Side-chain replacements in a nanobody directed at a TonB C-terminal domain protein

The target was a TonB C-terminal domain-containing protein from Actinomycetota, possibly represented here by a single domain. Its site consisted of β-strands and adjoining loops, with hydrophobic side chains lying beside polar and charged ones. The binder was a 116-residue nanobody, numbered sequentially rather than by an antibody convention.

Target sequence: MTGALLAAVLAVPLPAAEPRPEPVRCPQGAADCEAVSGRIVFVERVDPDGDGDLHVVVTAGSITGPGLTAIDVRKGLRPKRDPSIGDRASAAGPVQTGSYGQQQIHALRFRVER

Starting nanobody: EVQLVESGGGQVETGGSLRLSCQASGSSLIRYLLAWFRQRPGKEREFVATISGERVYTTYGSSVKGRFTISRDNAKSTVYLQMNSLKPEDTAVYYCYALRWPPSSWGQGTQVTVSS

Predicted structure:
Amino acid sequence: MTGALLAAVLAVPLPAAEPRPEPVRCPQGAADCEAVSGRIVFVERVDPDGDGDLHVVVTAGSITGPGLTAIDVRKGLRPKRDPSIGDRASAAGPVQTGSYGQQQIHALRFRVER
Amino acid sequence: EVQLVESGGGQVETGGSLRLSCQASGSSLIRYLLAWFRQRPGKEREFVATISGERVYTTYGSSVKGRFTISRDNAKSTVYLQMNSLKPEDTAVYYCYALRWPPSSWGQGTQVTVSS
């Protein structure tokens, strides 16, 4: 009987039952602002632009490509712990051309669900 | 810049299977997000599947989840889409897509036709 091994594991539901936060929305009056909410499928952890920004791609919207949106998160909005692939993220902000020619959301608001 | 070439399309009966391949050249695939999209007749291009650069994480469009499987072989610079239990509504041009931060590249597409 090795049941102690399994019993320690996990009947505990991880969902602490907090309601899922609402996706972020564009600020009133923001020109060219878009909002997306989707699953993160790419995280750039190396900072090739040298600006300290976090870059992620979500499966939502079609700003960067069909069904994909790249999001640039400035250092001041960057979470203390970077998100991982598989987390959900929502972002709102103007659509801008990034340093390499890609269309992306330059987030004014950004939220991650882990 | 990476160049992408899809293959493996063709005609198949409802309930059948096909495996699409996307061969990359010009760059290592390791750091790319790789994806399949499709464009059904008269519709906009839609998301099918993605796989992370290190093959840790995959995600699927709701209409294909459970039927399609994306995979990659970095030694061959190839991404695959295994399509099972095919339906007439899966008839589309299927496109390979590679995203490295940044920019992205598209393949030219391969036709899949599923007959009743």

All structures and changes in binding were predicted by computer, and none was measured in the laboratory. Each mutant was made from, and compared with, the best design so far, called the working design.

At the outset, the binder's CDR1 residue Leu33 rested on target Val41 and Phe42, while its CDR2 and CDR3 loops reached the surrounding surface. Binder framework residues Phe37, Arg45 and Trp106 gathered around target Pro66.

1. The first mutant combined Ser52→Thr in CDR2 with Pro102→Asn in CDR3. Ser52 had grazed target Ile85, and Pro102 had packed against target Tyr100. The mutant was predicted to bind more loosely than the working design and could not be placed reliably on the target. Threonine adds a branch and asparagine removes a rigid ring, but their effects could not be separated.

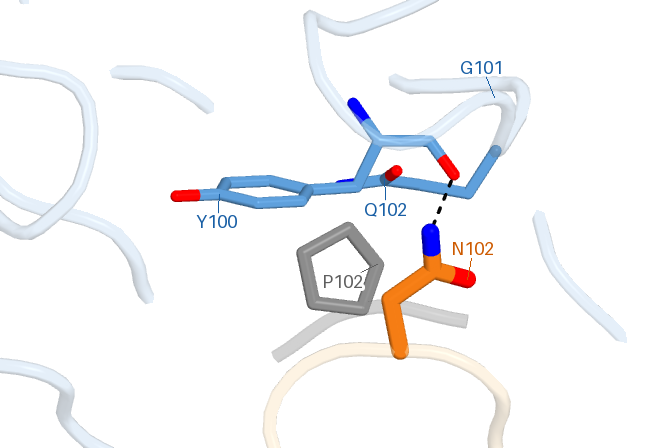
Pro102→Asn near target Tyr100, Gly101 and Gln102, with the old side chain gray, the new one orange and target residues blue. These views use one predicted model apiece and draw its polar contacts as dashes; only those that persist from model to model count as bonds in the text.

2. Trp101→His changed a CDR3 residue that lay against target Phe42, Glu44, His55 and Ala70. In the calculation, this looked like a downgrade. No dependable pose emerged, perhaps because the smaller, more polar ring could not cover the same surface in this loop.

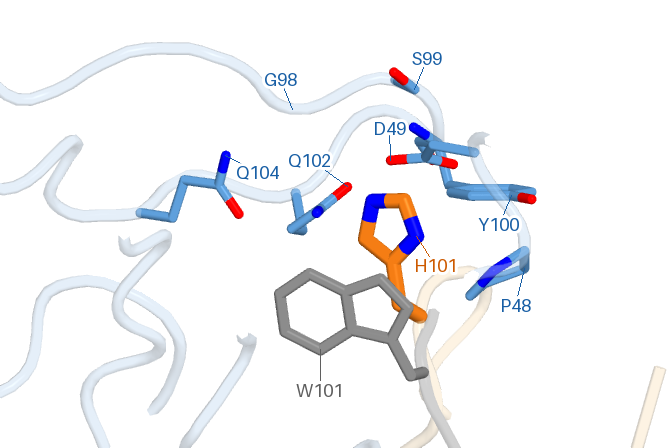
Trp101→His laid onto the earlier pose, near target Pro48, Asp49, Tyr100 and Gln104.

3. Trp101→Gly removed the same side chain from the patch around target Phe42. With glycine there, the target was expected to find the nanobody a looser partner. Its position became uncertain, plausibly through lost packing and greater backbone freedom.

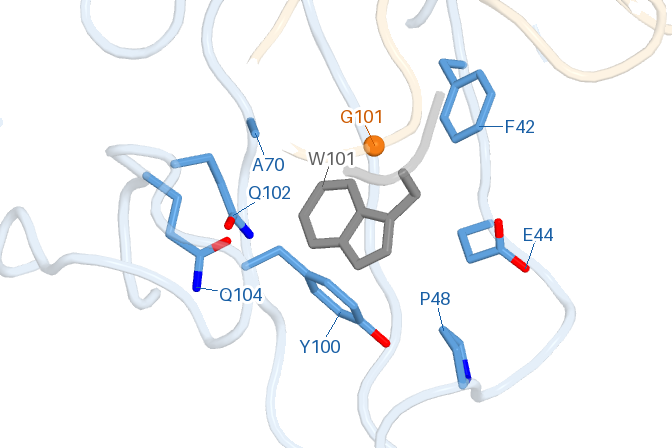
Trp101→Gly laid onto the earlier pose, near target Phe42, Glu44 and Ala70.

4. Ser52→Arg put a long, charged side chain where CDR2 had only brushed target Ile85. Predicted binding was weaker, and no convincing complex formed. Arginine may have been hard to accommodate beside this nonpolar neighbor.

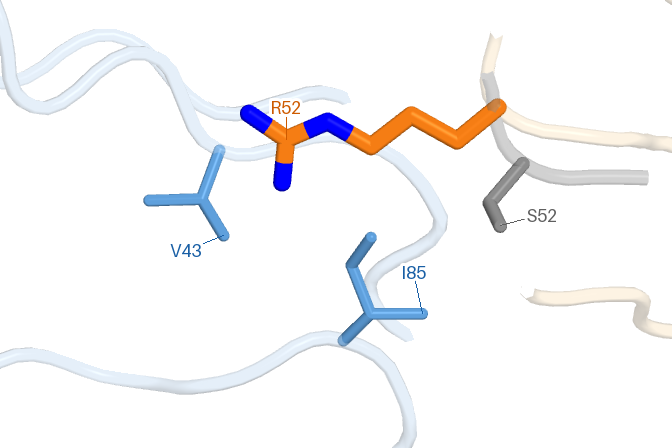
Ser52→Arg near target Val43 and Ile85.

5. Leu99→Met altered the CDR3 residue that packed against target Val57. The computed comparison came out about even. Methionine kept that contact, suggesting that either hydrophobic side chain could serve, and the working design retained leucine.

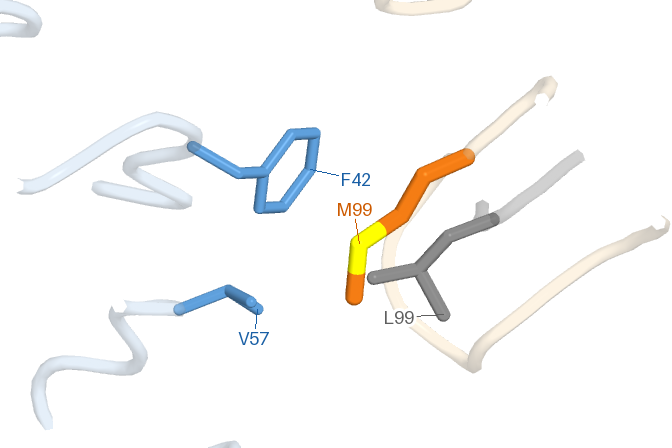
Leu99→Met beside target Phe42 and Val57.

6. Trp101→Asn substituted a small amide for the ring touching target Phe42, Glu44, His55 and Ala70. The target was predicted to hold this mutant less firmly. No reliable arrangement was found, and the amide probably offered too little surface to replace the ring in this setting.

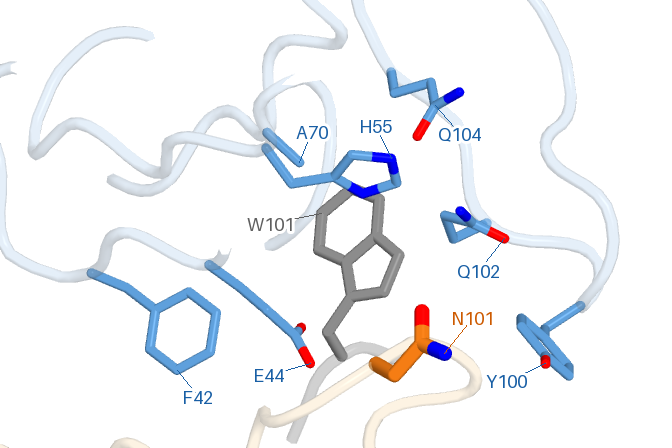
Trp101→Asn among target Phe42, Glu44, His55 and Ala70.

7. Pro103→Arg changed a CDR3 residue with no consistent target contact. The mutant was predicted to bind more tightly and became the working design. Arg103 packed against target Tyr100, while binder Tyr57 gained target Val41 and binder Leu99 gained target Phe42; binder Phe47 left target Thr59. Arginine's long chain and flat tip suit an aromatic neighbor, and removing proline may also have let the loop settle differently.

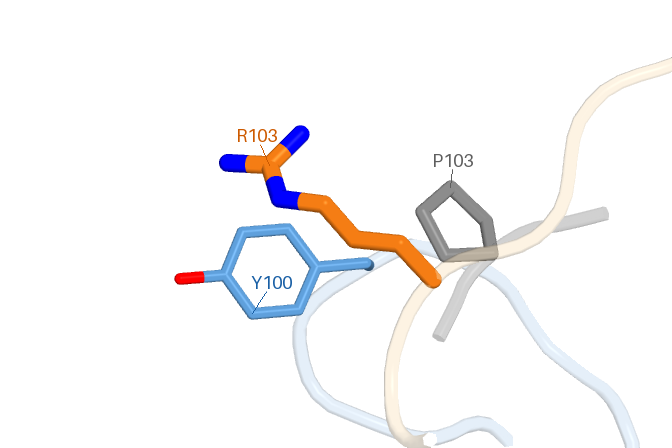
Pro103→Arg beside target Tyr100.

8. Leu33→Phe enlarged the CDR1 side chain resting on target Val41 and Phe42. The calculation indicated a large downgrade. Phe33 kept target Phe42 and reached Val57 and Leu68, but left Val41. Binder Thr50 now touched that valine, and binder Trp101 hydrogen-bonded to target Gln104. However, binder Ser52, Thr59 and Leu99 lost their hold on target Ile85, Thr59 and Phe42, respectively. The larger ring probably displaced its neighbors, at a cost that the new contacts did not repay.

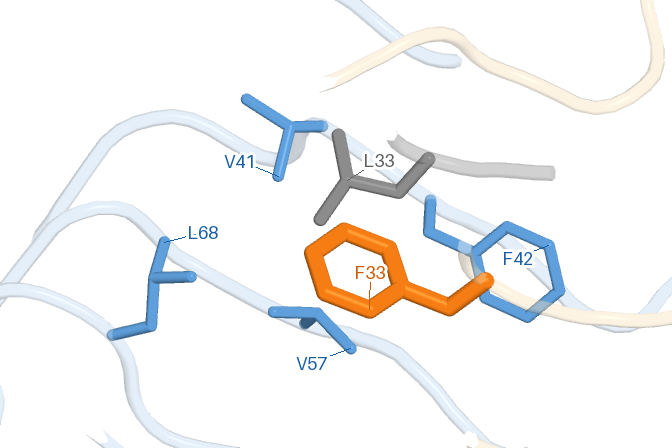
Leu33→Phe among target Val41, Phe42, Val57 and Leu68.

9. Arg55→Asp reversed the charge of a CDR2 residue that just reached target Ser84. The target was expected to find this a looser partner. Asp55 made no lasting contact, and binder Thr59 parted from target Thr59. These small changes did not clearly explain the result.

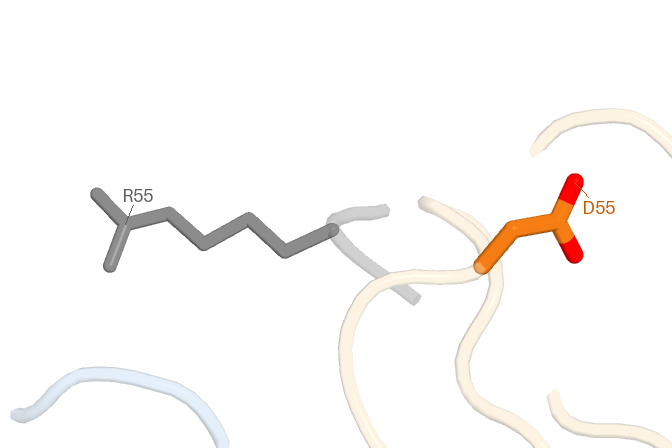
Arg55→Asp with the old binder laid onto the new pose and no target residue close enough to draw.

10. Arg55→Ser was paired with Tyr97→Ser. The arginine had skimmed target Ser84, while the tyrosine, at the base of CDR3, had packed against target Leu68. The pair was predicted to bind far more loosely, with no trustworthy pose. Uncovering Leu68 was a plausible cost, but neither replacement was examined alone.

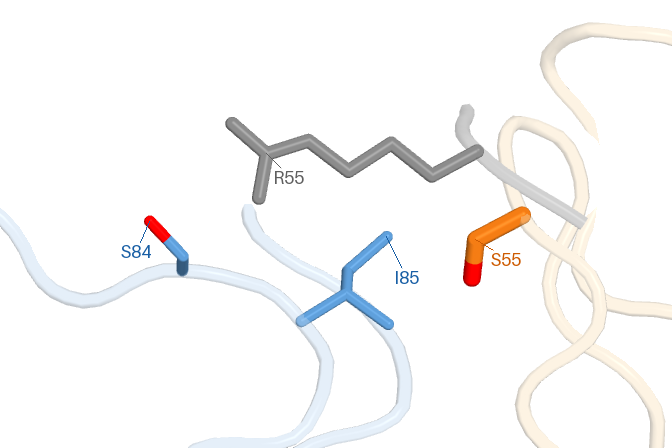
Arg55→Ser near target Ser84 and Ile85.

11. Trp101→His was made in the loop that now carried Arg103, where tryptophan contacted target Phe42, His55 and Gln104. Computationally, it looked like a severe step down. The binder found no well-defined position, suggesting that this loop still depended on the large ring.

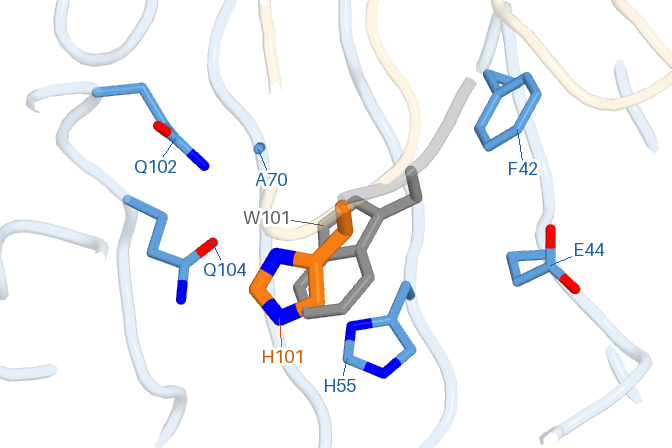
Trp101→His near target Phe42, Glu44, His55 and Gln104.

12. Glu54→Lys in CDR2 accompanied Ser104→Glu in CDR3. Glu54 had formed a salt bridge with target Arg45, and Ser104 had lightly touched target Gln102. The target was predicted to find this mutant a much looser partner, and the complex could not be modelled with confidence. Lysine may have turned attraction to Arg45 into repulsion, although the new glutamate could also have contributed.

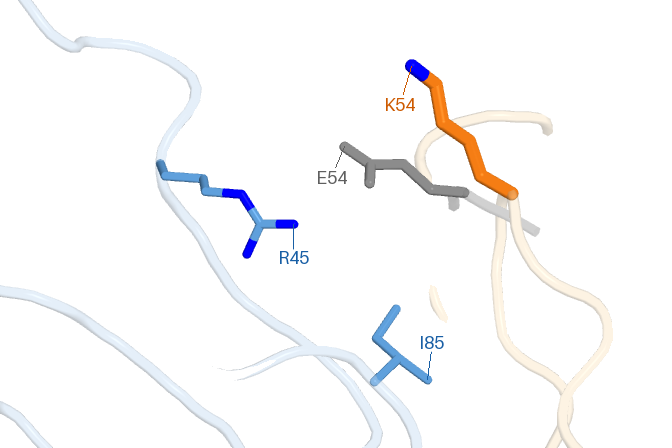
Glu54→Lys near target Arg45 and Ile85.

13. Tyr57→His changed the CDR2 ring that spanned target Val41, Ile85 and Gly86. Predicted binding was much weaker. His57 retained only Ile85. Binder Phe47 regained target Thr59, but binder Thr59 lost it, and the salt bridge from binder Glu54 to target Arg45 disappeared. Histidine was probably too small and polar to span this patch and steady CDR2.

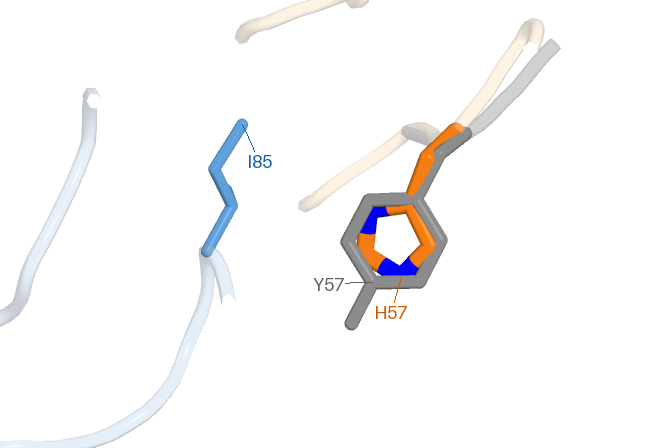
Tyr57→His beside target Ile85, with the old binder laid onto the new pose.

14. Trp101→Lys exchanged the ring on target Phe42, His55 and Gln104 for a flexible, positively charged chain. The calculation showed a steep decline, with no credible pose. Although the target had acidic residues nearby, charge apparently could not substitute for the lost packing.

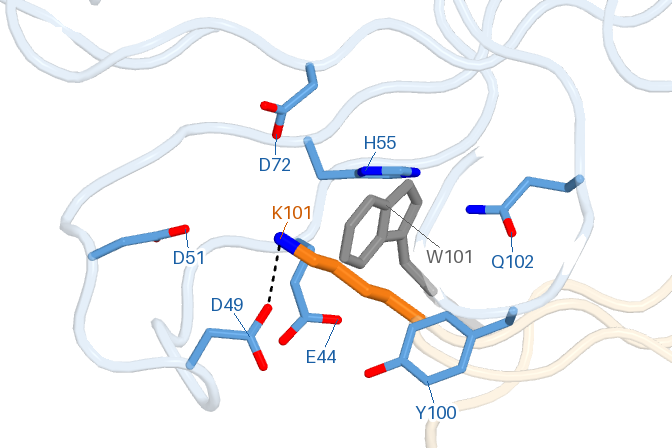
Trp101→Lys near target Glu44, Asp49, Asp51 and Asp72.

15. Pro102→Gly and Ser104→Gln were introduced together in CDR3. The proline had lain against target Tyr100, and the serine had grazed target Gln102. The target was expected to find this mutant a tighter partner, and both replacements entered the working design. Gly102 lightly touched target Glu44, Tyr100 and Gln102, while binder Gln104 brushed target Thr64 and Gln102.

Elsewhere, binder Leu33 reached target Val57, binder Ser52 hydrogen-bonded to the backbone of target Val41, and the backbone of binder Trp101 bonded to target Glu44. The salt bridge to target Arg45 was lost, as was packing by binder Ser52 on target Ile85 and between the Thr59 residues of the two chains. A more flexible loop may have allowed this reseating, but neither replacement could be credited alone.

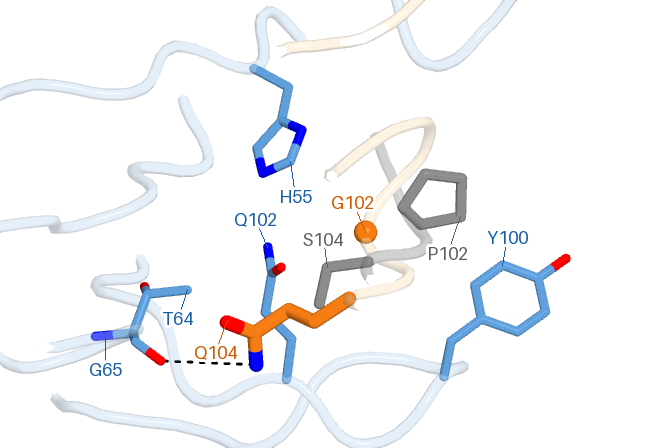
Pro102→Gly and Ser104→Gln near target Thr64, Tyr100 and Gln102.

16. Trp101→His was made in the loop carrying Gly102, Arg103 and Gln104. Here tryptophan packed against target Glu44, Arg45 and Val46, and its backbone hydrogen-bonded to Glu44. The mutant was predicted to bind more tightly and was kept. His101 preserved the hydrogen bond but gave up the packing, and binder Leu99 regained target Phe42. Histidine had been unfavorable while tryptophan lay on Phe42. Once the ring had moved away and the backbone had an anchor, its bulk was apparently dispensable.

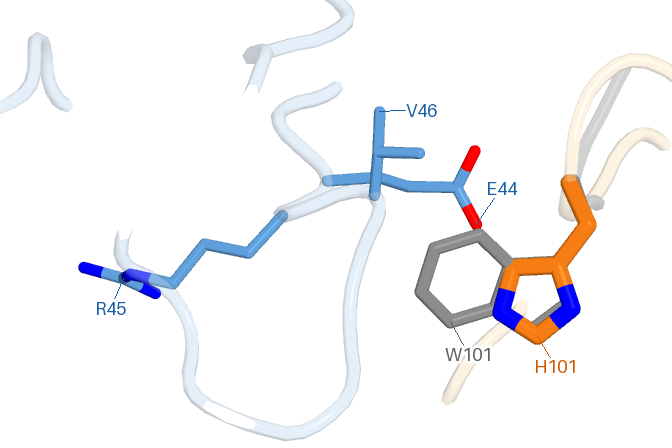
Trp101→His beside target Glu44, Arg45 and Val46.

This mutant was the best design overall, carrying Trp101→His, Pro102→Gly, Pro103→Arg and Ser104→Gln. It was predicted to bind far better than the starting nanobody, with a confidently modelled interface.

Final nanobody: EVQLVESGGGQVETGGSLRLSCQASGSSLIRYLLAWFRQRPGKEREFVATISGERVYTTYGSSVKGRFTISRDNAKSTVYLQMNSLKPEDTAVYYCYALRHGRQSWGQGTQVTVSS

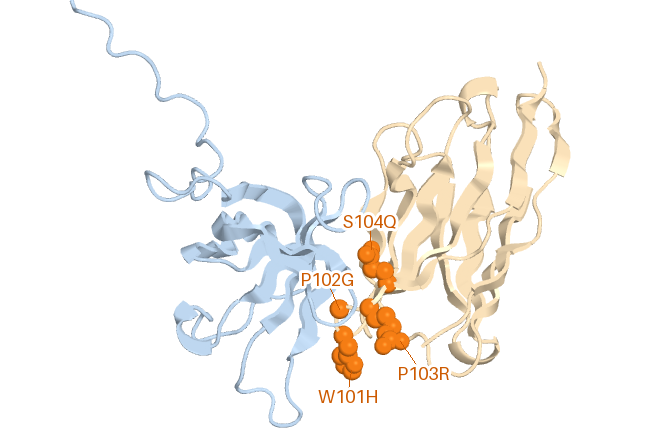
The final complex, with the target pale blue, the binder pale orange and side chains that differ from the start as orange spheres.

For this target, the predictions favored well-fitted hydrophobic cover over Val41, Phe42 and Val57. Binder position 33 preferred leucine to the bulkier phenylalanine, position 99 accepted leucine or methionine, and position 57 did much better with tyrosine than histidine across target Val41, Ile85 and Gly86. Binder Phe37, Arg45, Tyr97 and Trp106 covered target Pro66 and Leu68 in both the starting and final designs, although none was varied alone.

Around this core, the predictions favored arginine at binder position 103 against target Tyr100, and glycine at 102 together with glutamine at 104. In the final model, binder Ser52 and Gln104 hydrogen-bonded to the backbones of target Val41 and Thr64, respectively, and the backbone of binder His101 bonded to target Glu44.

The predictions argued against arginine at binder position 52, aspartate at 55, and the paired replacements that removed Tyr97 or reversed the charge of Glu54. They also argued against replacing binder Trp101 while it lay on target Phe42. Histidine was favored there only after the neighboring residues had changed, so the preferred side chain depended on the loop that presented it.